Mutating a minibinder against a DUF3168 protein

The target, a DUF3168 domain-containing protein from Emcibacter: MTLTALNLLQASLHELLSGNVELAGRLSGIFDHVPEGMSLPYLAIGDMSVRDWSSKSFTGLEVLFDLHLWSGHRGNLEIRELADLVHGLLTPEVLQRDGLQVASLQFIFFETFFETDGRIRHGVMRYRARIIPGE

The starting binder, 75 residues long: SEEAAADAEFEARLEARVKERVPELEAEAKKVGEFTEEDREQVREFLIKTVRARWEEYKKYYGKYDPEEFFRILN

Modelled complex:
Amino acid sequence: MTLTALNLLQASLHELLSGNVELAGRLSGIFDHVPEGMSLPYLAIGDMSVRDWSSKSFTGLEVLFDLHLWSGHRGNLEIRELADLVHGLLTPEVLQRDGLQVASLQFIFFETFFETDGRIRHGVMRYRARIIPGE
Amino acid sequence: SEEAAADAEFEARLEARVKERVPELEAEAKKVGEFTEEDREQVREFLIKTVRARWEEYKKYYGKYDPEEFFRILN
Repeated sequence: MTLTALNLLQASLHELLSGNVELAGRLSGIFDHVPEGMSLPYLAIGDMSVRDWSSKSFTGLEVLFDLHLWSGHRGNLEIRELADLVHGLLTPEVLQRDGLQVASLQFIFFETFFETDGRIRHGVMRYRARIIPGE
Repeated sequence: SEEAAADAEFEARLEARVKERVPELEAEAKKVGEFTEEDREQVREFLIKTVRARWEEYKKYYGKYDPEEFFRILN
């Protein structure tokens, strides 16, 4: 089930990131929908896009997802430090759960952008997960 | 118009920035894994879409048509 697998992947991401003491201690929160008025910095798990990654022997999905960081520091130091912490946590092994096999996880890019009010940095980390929905 | 001229300059600078930046991101990605032609196109489209949205926000928020300043502060 494509929807179930995506929900499980998102749950694994949220649990992993929220469960790390150092990262969770540096963020005001980790969200899939950011509440209005949240203190910086914070992380949001972005929408996932999926395409077929099946072979002759299994049914698989390839999922692109973005992790979004927002920082109140004008320079890139804080947002890069947060990105490094997040990246260091993400492996296929730690994302495994009942109903979801994570065959691979690959970093694609990290890029930062100025926000319009001039005091916020937005960082985007993109990953590709290749997953096999559970039995 | 002033805005139309600024938009044209913005687009030219965006094209140049993307042409330079996508290979840089590709080089970094290749240090840790594969980077396919599909990845390259997706990164390119992401950058273009994102930077265009920021340009529209910049114009609204600052009331300015200054692509040089915009790209100086973008990243």

The binder's three helices lie against target strands that display hydrophobic I108, F109, F113 and V124. Around these are the target's charged R51, E111, E115 and R128, and a loop carrying T116 and D117.

All structures and effects here come from computation, not experiment. Each variant is compared with the parent sequence, the best design so far. Mutated positions are always the binder's.

The first variant has E to R at position 34, V to T at 43 and I to A at 73. Binder E34 pairs with target R128 and R130, while V43 and I73 touch target F109 and F114, respectively. Predicted affinity is far lower. No reliable complex emerges, perhaps partly because arginine brings positive charge to two target arginines.

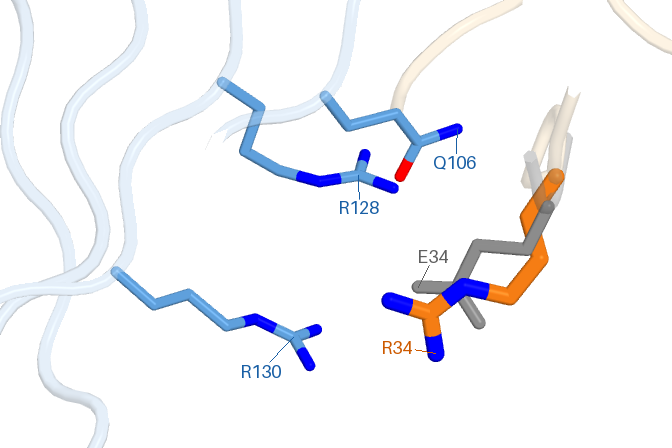
E to R at position 34 near target Q106, R128 and R130, with the old side chain gray, the new one orange and target residues blue. Here and below, any dashes link polar atoms that lie close in one sampled model; the discussion ignores those that don't recur across predictions.

Next come E to M at position 38, L to M at 47 and L to I at 74. The old residues meet target R51, E111 and F113, respectively, and L74 also bonds backbone to backbone with target F114. The set is expected to hurt badly and leaves the binder's placement uncertain. Methionine cannot keep the R51 salt bridge, one possible cause.

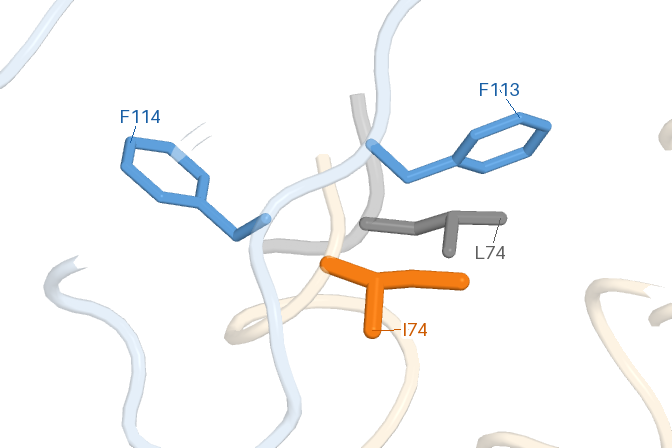
L to I at position 74, beside target F113 and F114.

Another variant combines L to D at position 47, R to Q at 54 and E to M at 57. Binder L47 rests on target E111, R54 bonds to target F114, E115 and H122, and E57 touches target T116. Predicted affinity drops steeply, with no dependable docking. Aspartate beside target E111 may be repelled.

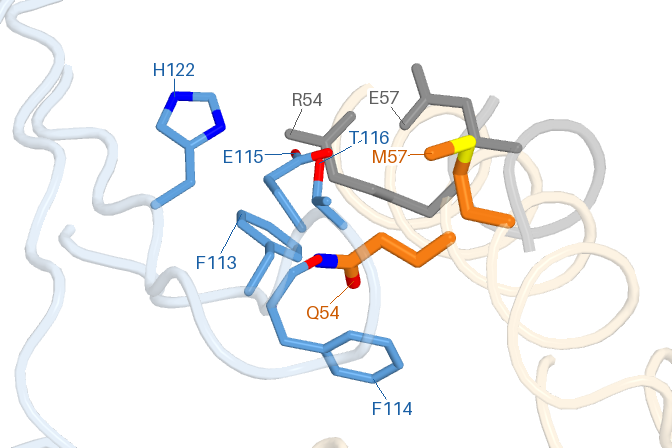
R to Q at position 54 and E to M at 57, near target F113, E115 and H122.

Q to L at position 42 is paired with F to Y at 46. Binder Q42 grazes target L64 and R126, while F46 nestles among target F109, F113 and V124. The pair is expected to hurt greatly. The model cannot settle on a complex, and a hydroxyl may be costly in that hydrophobic patch.

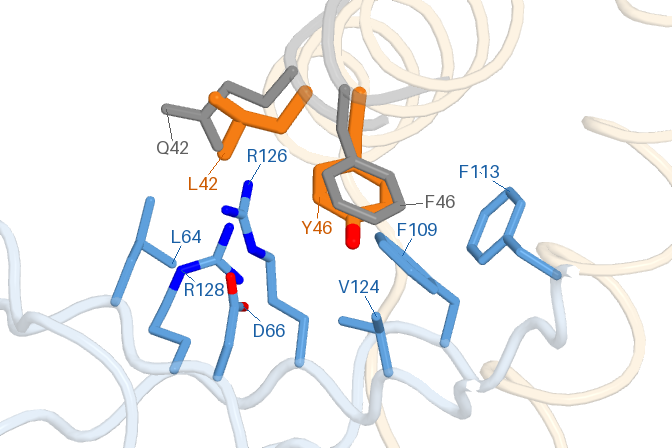
F to Y at position 46 and Q to L at 42, near target L64, F109, F113 and V124.

R to V at position 21 and Y to L at 61 replace a salt bridge partner of target E111 and a ring lying on target T116 and D117. Predicted affinity is much lower. No trustworthy arrangement shows which change matters, though valine cannot pair with a charge.

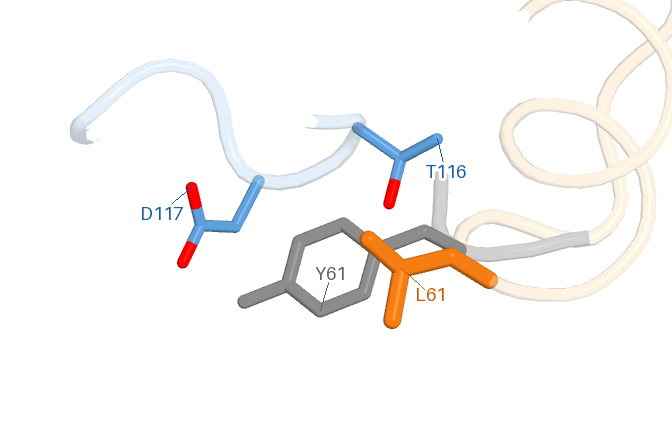
Y to L at position 61, beside target T116 and D117.

Now take V to Y at position 32, in helix 1, and V to A at 43, in helix 2. Binder V32 only brushes target F107, and V43 sits on target F109. Predicted affinity is higher, and this becomes the parent sequence. Y32 reaches target H87 and F107, A43 keeps the F109 contact, and binder F35 and D39 now meet target I108. The larger ring and smaller alanine may together allow a closer fit.

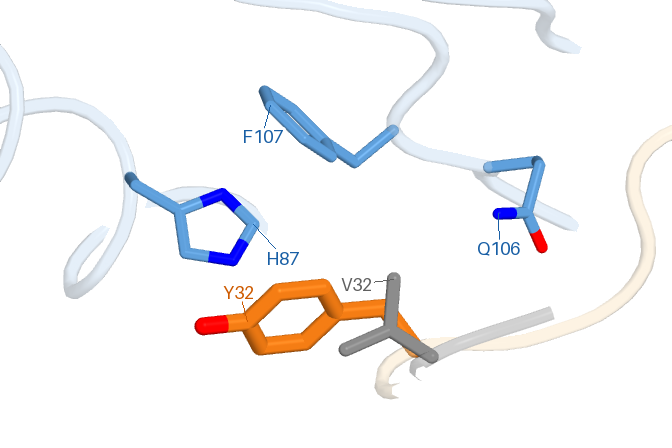
V to Y at position 32, near target H87, Q106 and F107.

F to E at position 46 comes with E to F at 57. Binder F46 occupies the hydrophobic patch, and E57 lies near the like charge of target E115. These mutations are expected to hurt severely. No credible complex forms in the model, plausibly because burying a carboxylate is expensive.

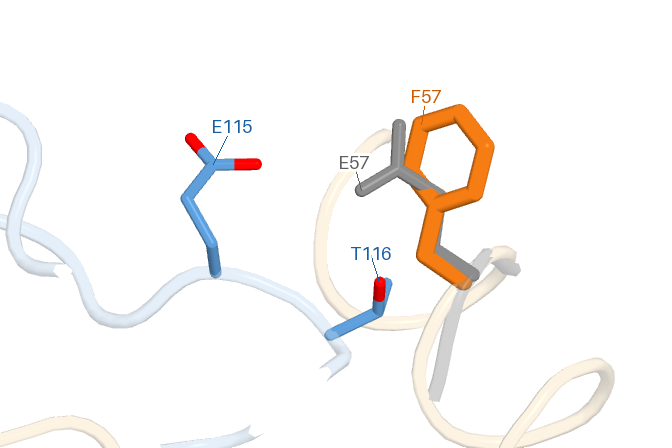
E to F at position 57 near target E115 and T116, overlaid on the parent's pose.

E to K at position 34 and R to G at 54 alter a loop residue bonded to the backbone of target Q106 and the arginine bridging to target E115. Predicted affinity falls sharply, and the docking is unresolved. Lysine may be repelled by nearby target arginines, and glycine tends to destabilize helices.

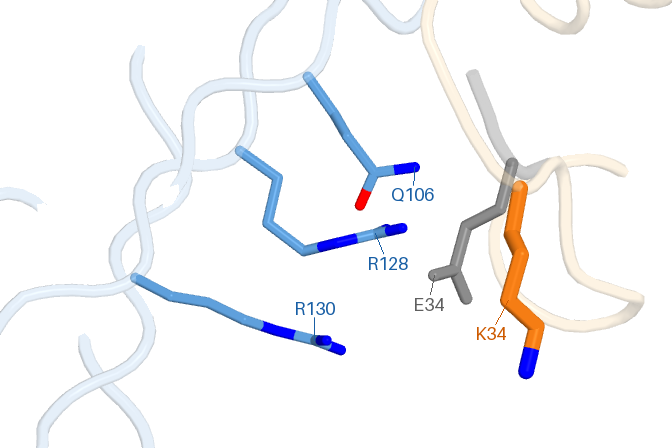
E to K at position 34, near target Q106, R128 and R130.

The next mutations are Y to I at position 32 and D to F at 39. Binder Y32 covers target H87 and F107, while D39 touches target I108 and pairs with target R128. A large loss of affinity is predicted, without a convincing bound structure. Giving up both the ring's reach and the charge pair could explain it.

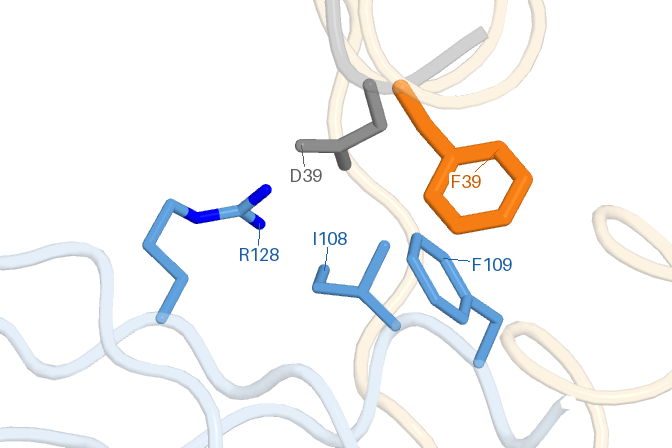
D to F at position 39 near target I108, F109 and R128, overlaid on the parent's pose.

R to K at position 21 and L to R at 47 both change residues touching target E111, one by a salt bridge and one by packing. Predicted affinity is far lower. The binder cannot be placed reliably. Although the charges look suitable, position 47 may need a side chain that packs like leucine.

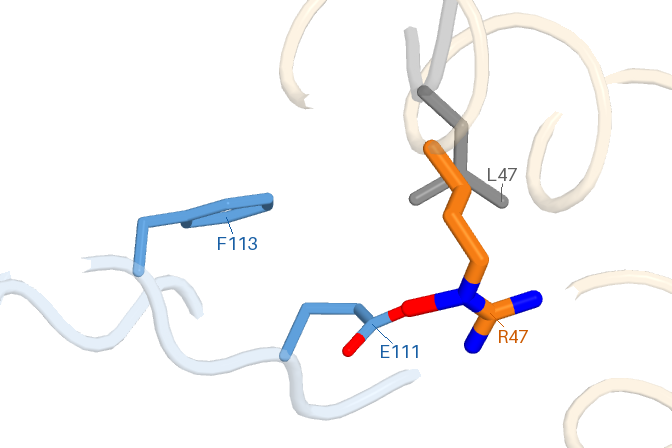
L to R at position 47, beside target E111 and F113.

Consider F to Y at position 35 with R to Q at 54. Binder F35 leans on target I108, and R54 bonds to target F114, E115 and H122. Predicted affinity is about the same, so the parent sequence stays. Y35 keeps its contact, while Q54 lies against target F113 and F114 and retains the bond to F114's backbone. That packing may offset the lost salt bridge.

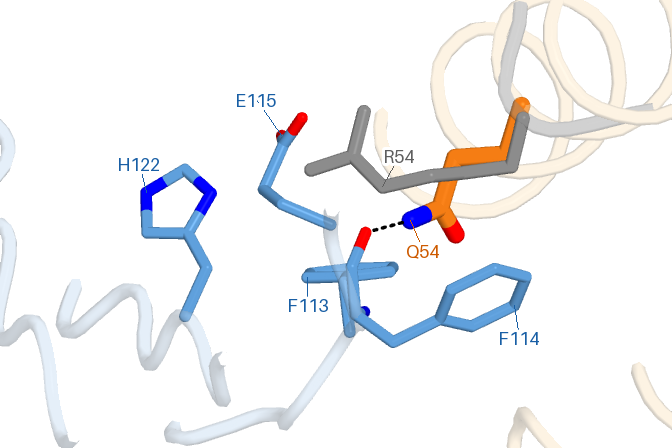
R to Q at position 54, near target F113, F114, E115 and H122.

Y to M at position 32, F to I at 46 and Y to N at 62 replace three rings, which contact target H87 and F107, the hydrophobic patch, and target T116, respectively. This is expected to hurt considerably. With no well-defined complex, lost aromatic packing is only a plausible explanation.

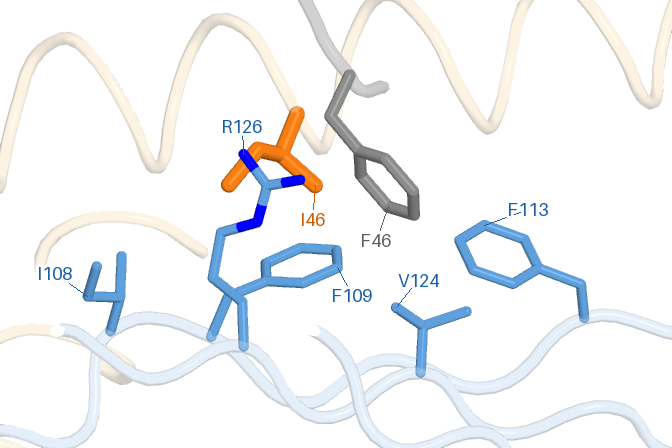
F to I at position 46, near target F109, F113 and V124.

Another set is F to L at position 46, Y to R at 61 and L to F at 74. The old residues touch the hydrophobic patch, target T116 and D117, and target F113 and F114, respectively. Predicted affinity is much lower. L46 still reaches the patch and R61 touches T116, but F74 loses both F113 and the backbone bond to F114. Its bulk may displace the binder's tail.

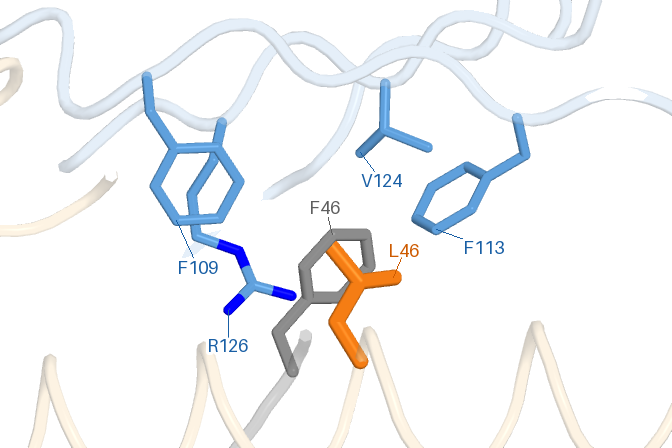
F to L at position 46, near target F109, F113, V124 and R126.

E to D at position 38 and T to S at 50 shorten two helix 2 residues, one paired with target R51 and one resting on target F113. The pair is expected to help and is carried into the parent sequence. Both contacts survive, and binder R54 now lies against F113, although several contacts with target F114 disappear. Serine may make room for R54, but the contacts do not clearly explain the gain.

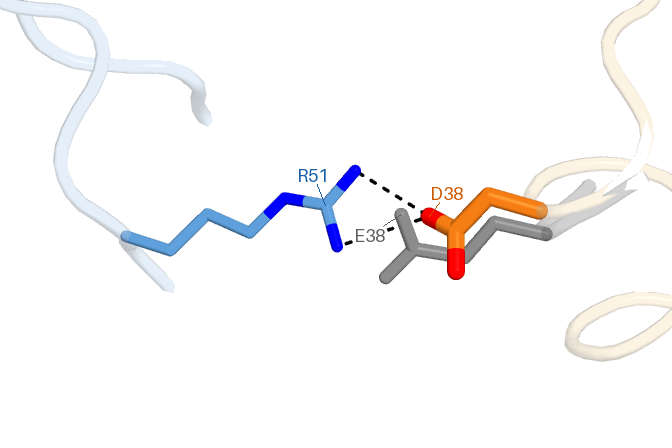
E to D at position 38, beside target R51.

G to L at position 33 accompanies Y to S at 62. Binder G33 skims target Q106, while Y62 lies on target T116 and hydrogen-bonds to its backbone. Predicted affinity plunges. L33 presses on Q106, but S62 makes no lasting contact, and binder L74 loses its backbone bond to target F114. Serine is probably too short to hold the target's loop.

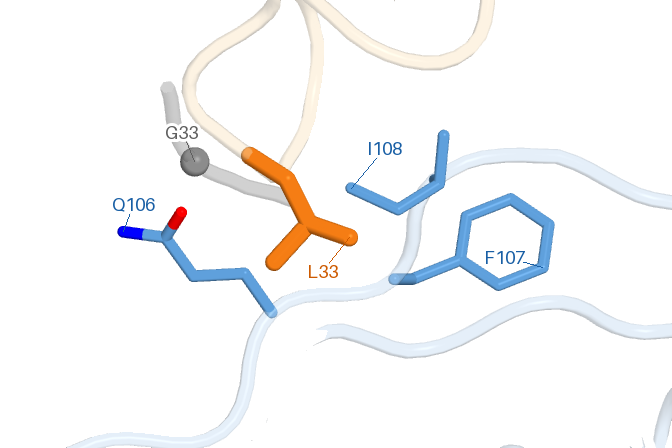
G to L at position 33, near target Q106, F107 and I108.

Next are F to V at position 35, F to L at 46 and I to M at 73. Binder F35 touches target I108, F46 spans target F109, E111, F113 and V124, and I73 grazes target F114. Predicted affinity is far lower. M73 gains packing on F114, but V35 leaves I108 and L46 reaches only target F109 and R126. The smaller side chains seem to underfill the interface.

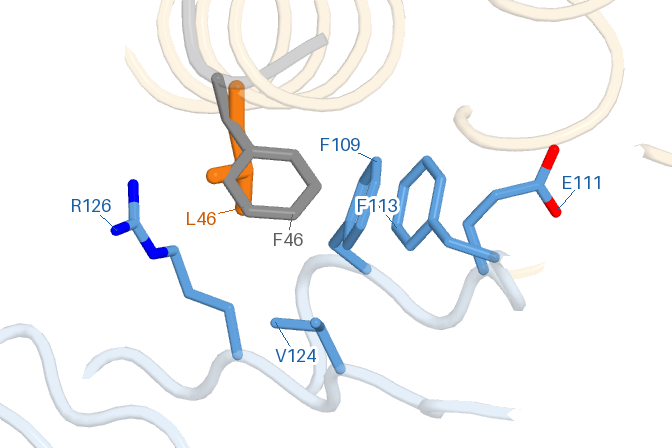
F to L at position 46, near target F109, E111, F113, V124 and R126.

Y to A at position 58 is tested with N to V at 75. Binder Y58 hardly meets target T116, while the terminal N75 hydrogen-bonds to target N76, T112 and R121. Predicted affinity is essentially unchanged, and the parent sequence is kept. A58 and V75 make only glancing contacts, suggesting that the old side chains contribute little or that small shifts elsewhere compensate.

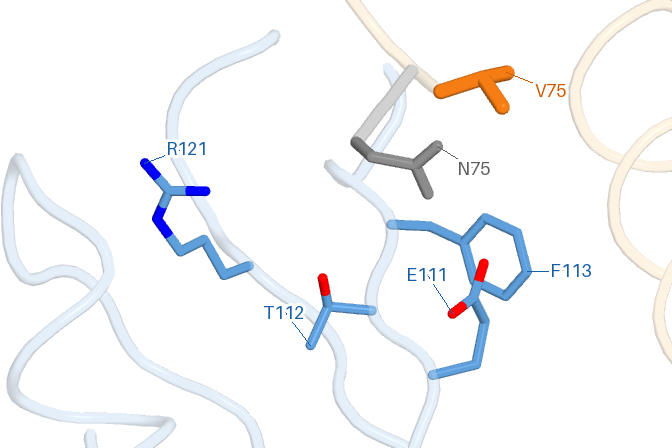
N to V at position 75, near target T112 and R121.

R to K at position 54 joins E to K at 57. Binder R54 contacts target F113, E115 and H122, and E57 brushes target T116. The combination is expected to hurt substantially. Both lysines pair with E115, but the H122 bond is gone. Glutamine also lacked that bond in a variant with no net cost, so its loss is an incomplete explanation.

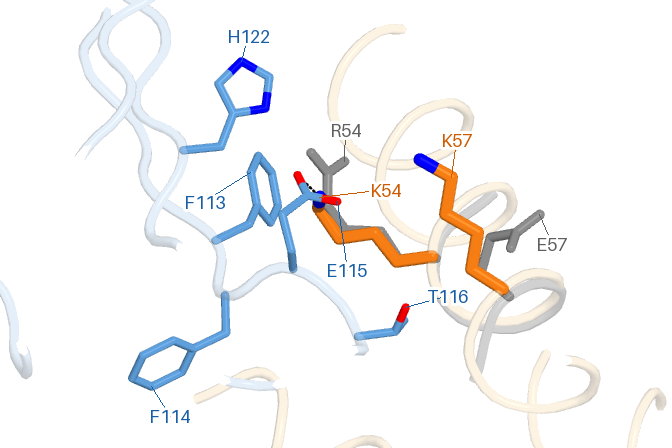
R to K at position 54 and E to K at 57, near target F113, E115, T116 and H122.

D to E at position 7, E to K at 57 and Y to R at 61 are made together. Binder D7 has no stable target contact, E57 brushes target T116, and Y61 lies on target T116 and D117. Predicted affinity is higher, making this the parent sequence. E7 remains off the interface, K57 grazes T116 and R61 rests on D117, while binder Y58 and F70 now meet T116. Positive charge may suit this acidic loop, though neither K57 nor R61 forms a salt bridge, and both also appeared in poorer variants.

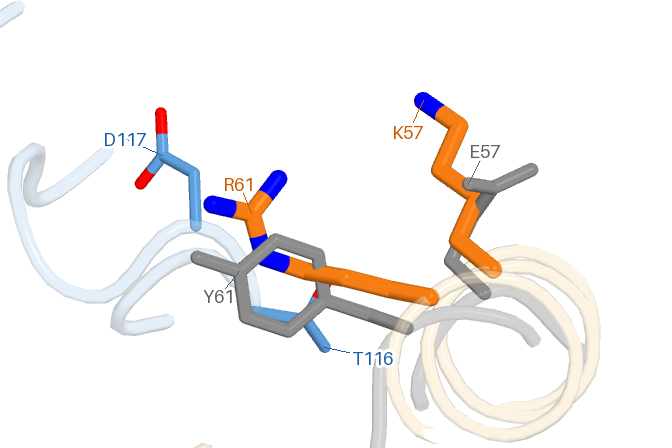
Y to R at position 61 and E to K at 57, near target T116 and D117.

That variant is the best overall, with a confidently modelled interface and far higher predicted affinity than the start: SEEAAAEAEFEARLEARVKERVPELEAEAKKYGEFTEDDREQAREFLIKSVRARWEKYKKRYGKYDPEEFFRILN

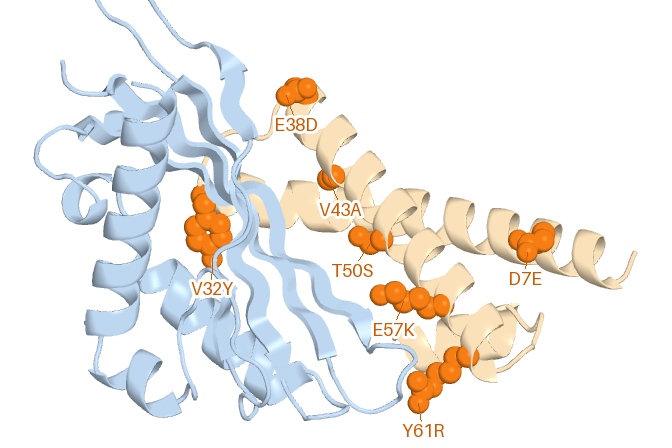
The final complex, with the target pale blue, the binder pale orange and side chains that differ from the start as orange spheres.

Because mutations always came in groups, lessons about single positions are inferences. The predictions favor phenylalanine at binder position 46, against target F109, F113 and V124, since every variant replacing it fares much worse. They also favor leucine at 47 and 74, aromatic residues at 32 and 35 against target F107 and I108, and tyrosine at 62 against target T116. Small side chains fit at 43 and 50.

Around this core, the predictions favor acidic binder residues at 34, 38 and 39, near target R51 and R128, and arginine at 21, facing target E111. Arginine suits position 54, where glutamine also appears tolerable, and with R54 in place, basic residues fit at 57 and 61. The changes to avoid are putting charge in the hydrophobic core, reversing the charge at 34, and shrinking the rings that carry the interface.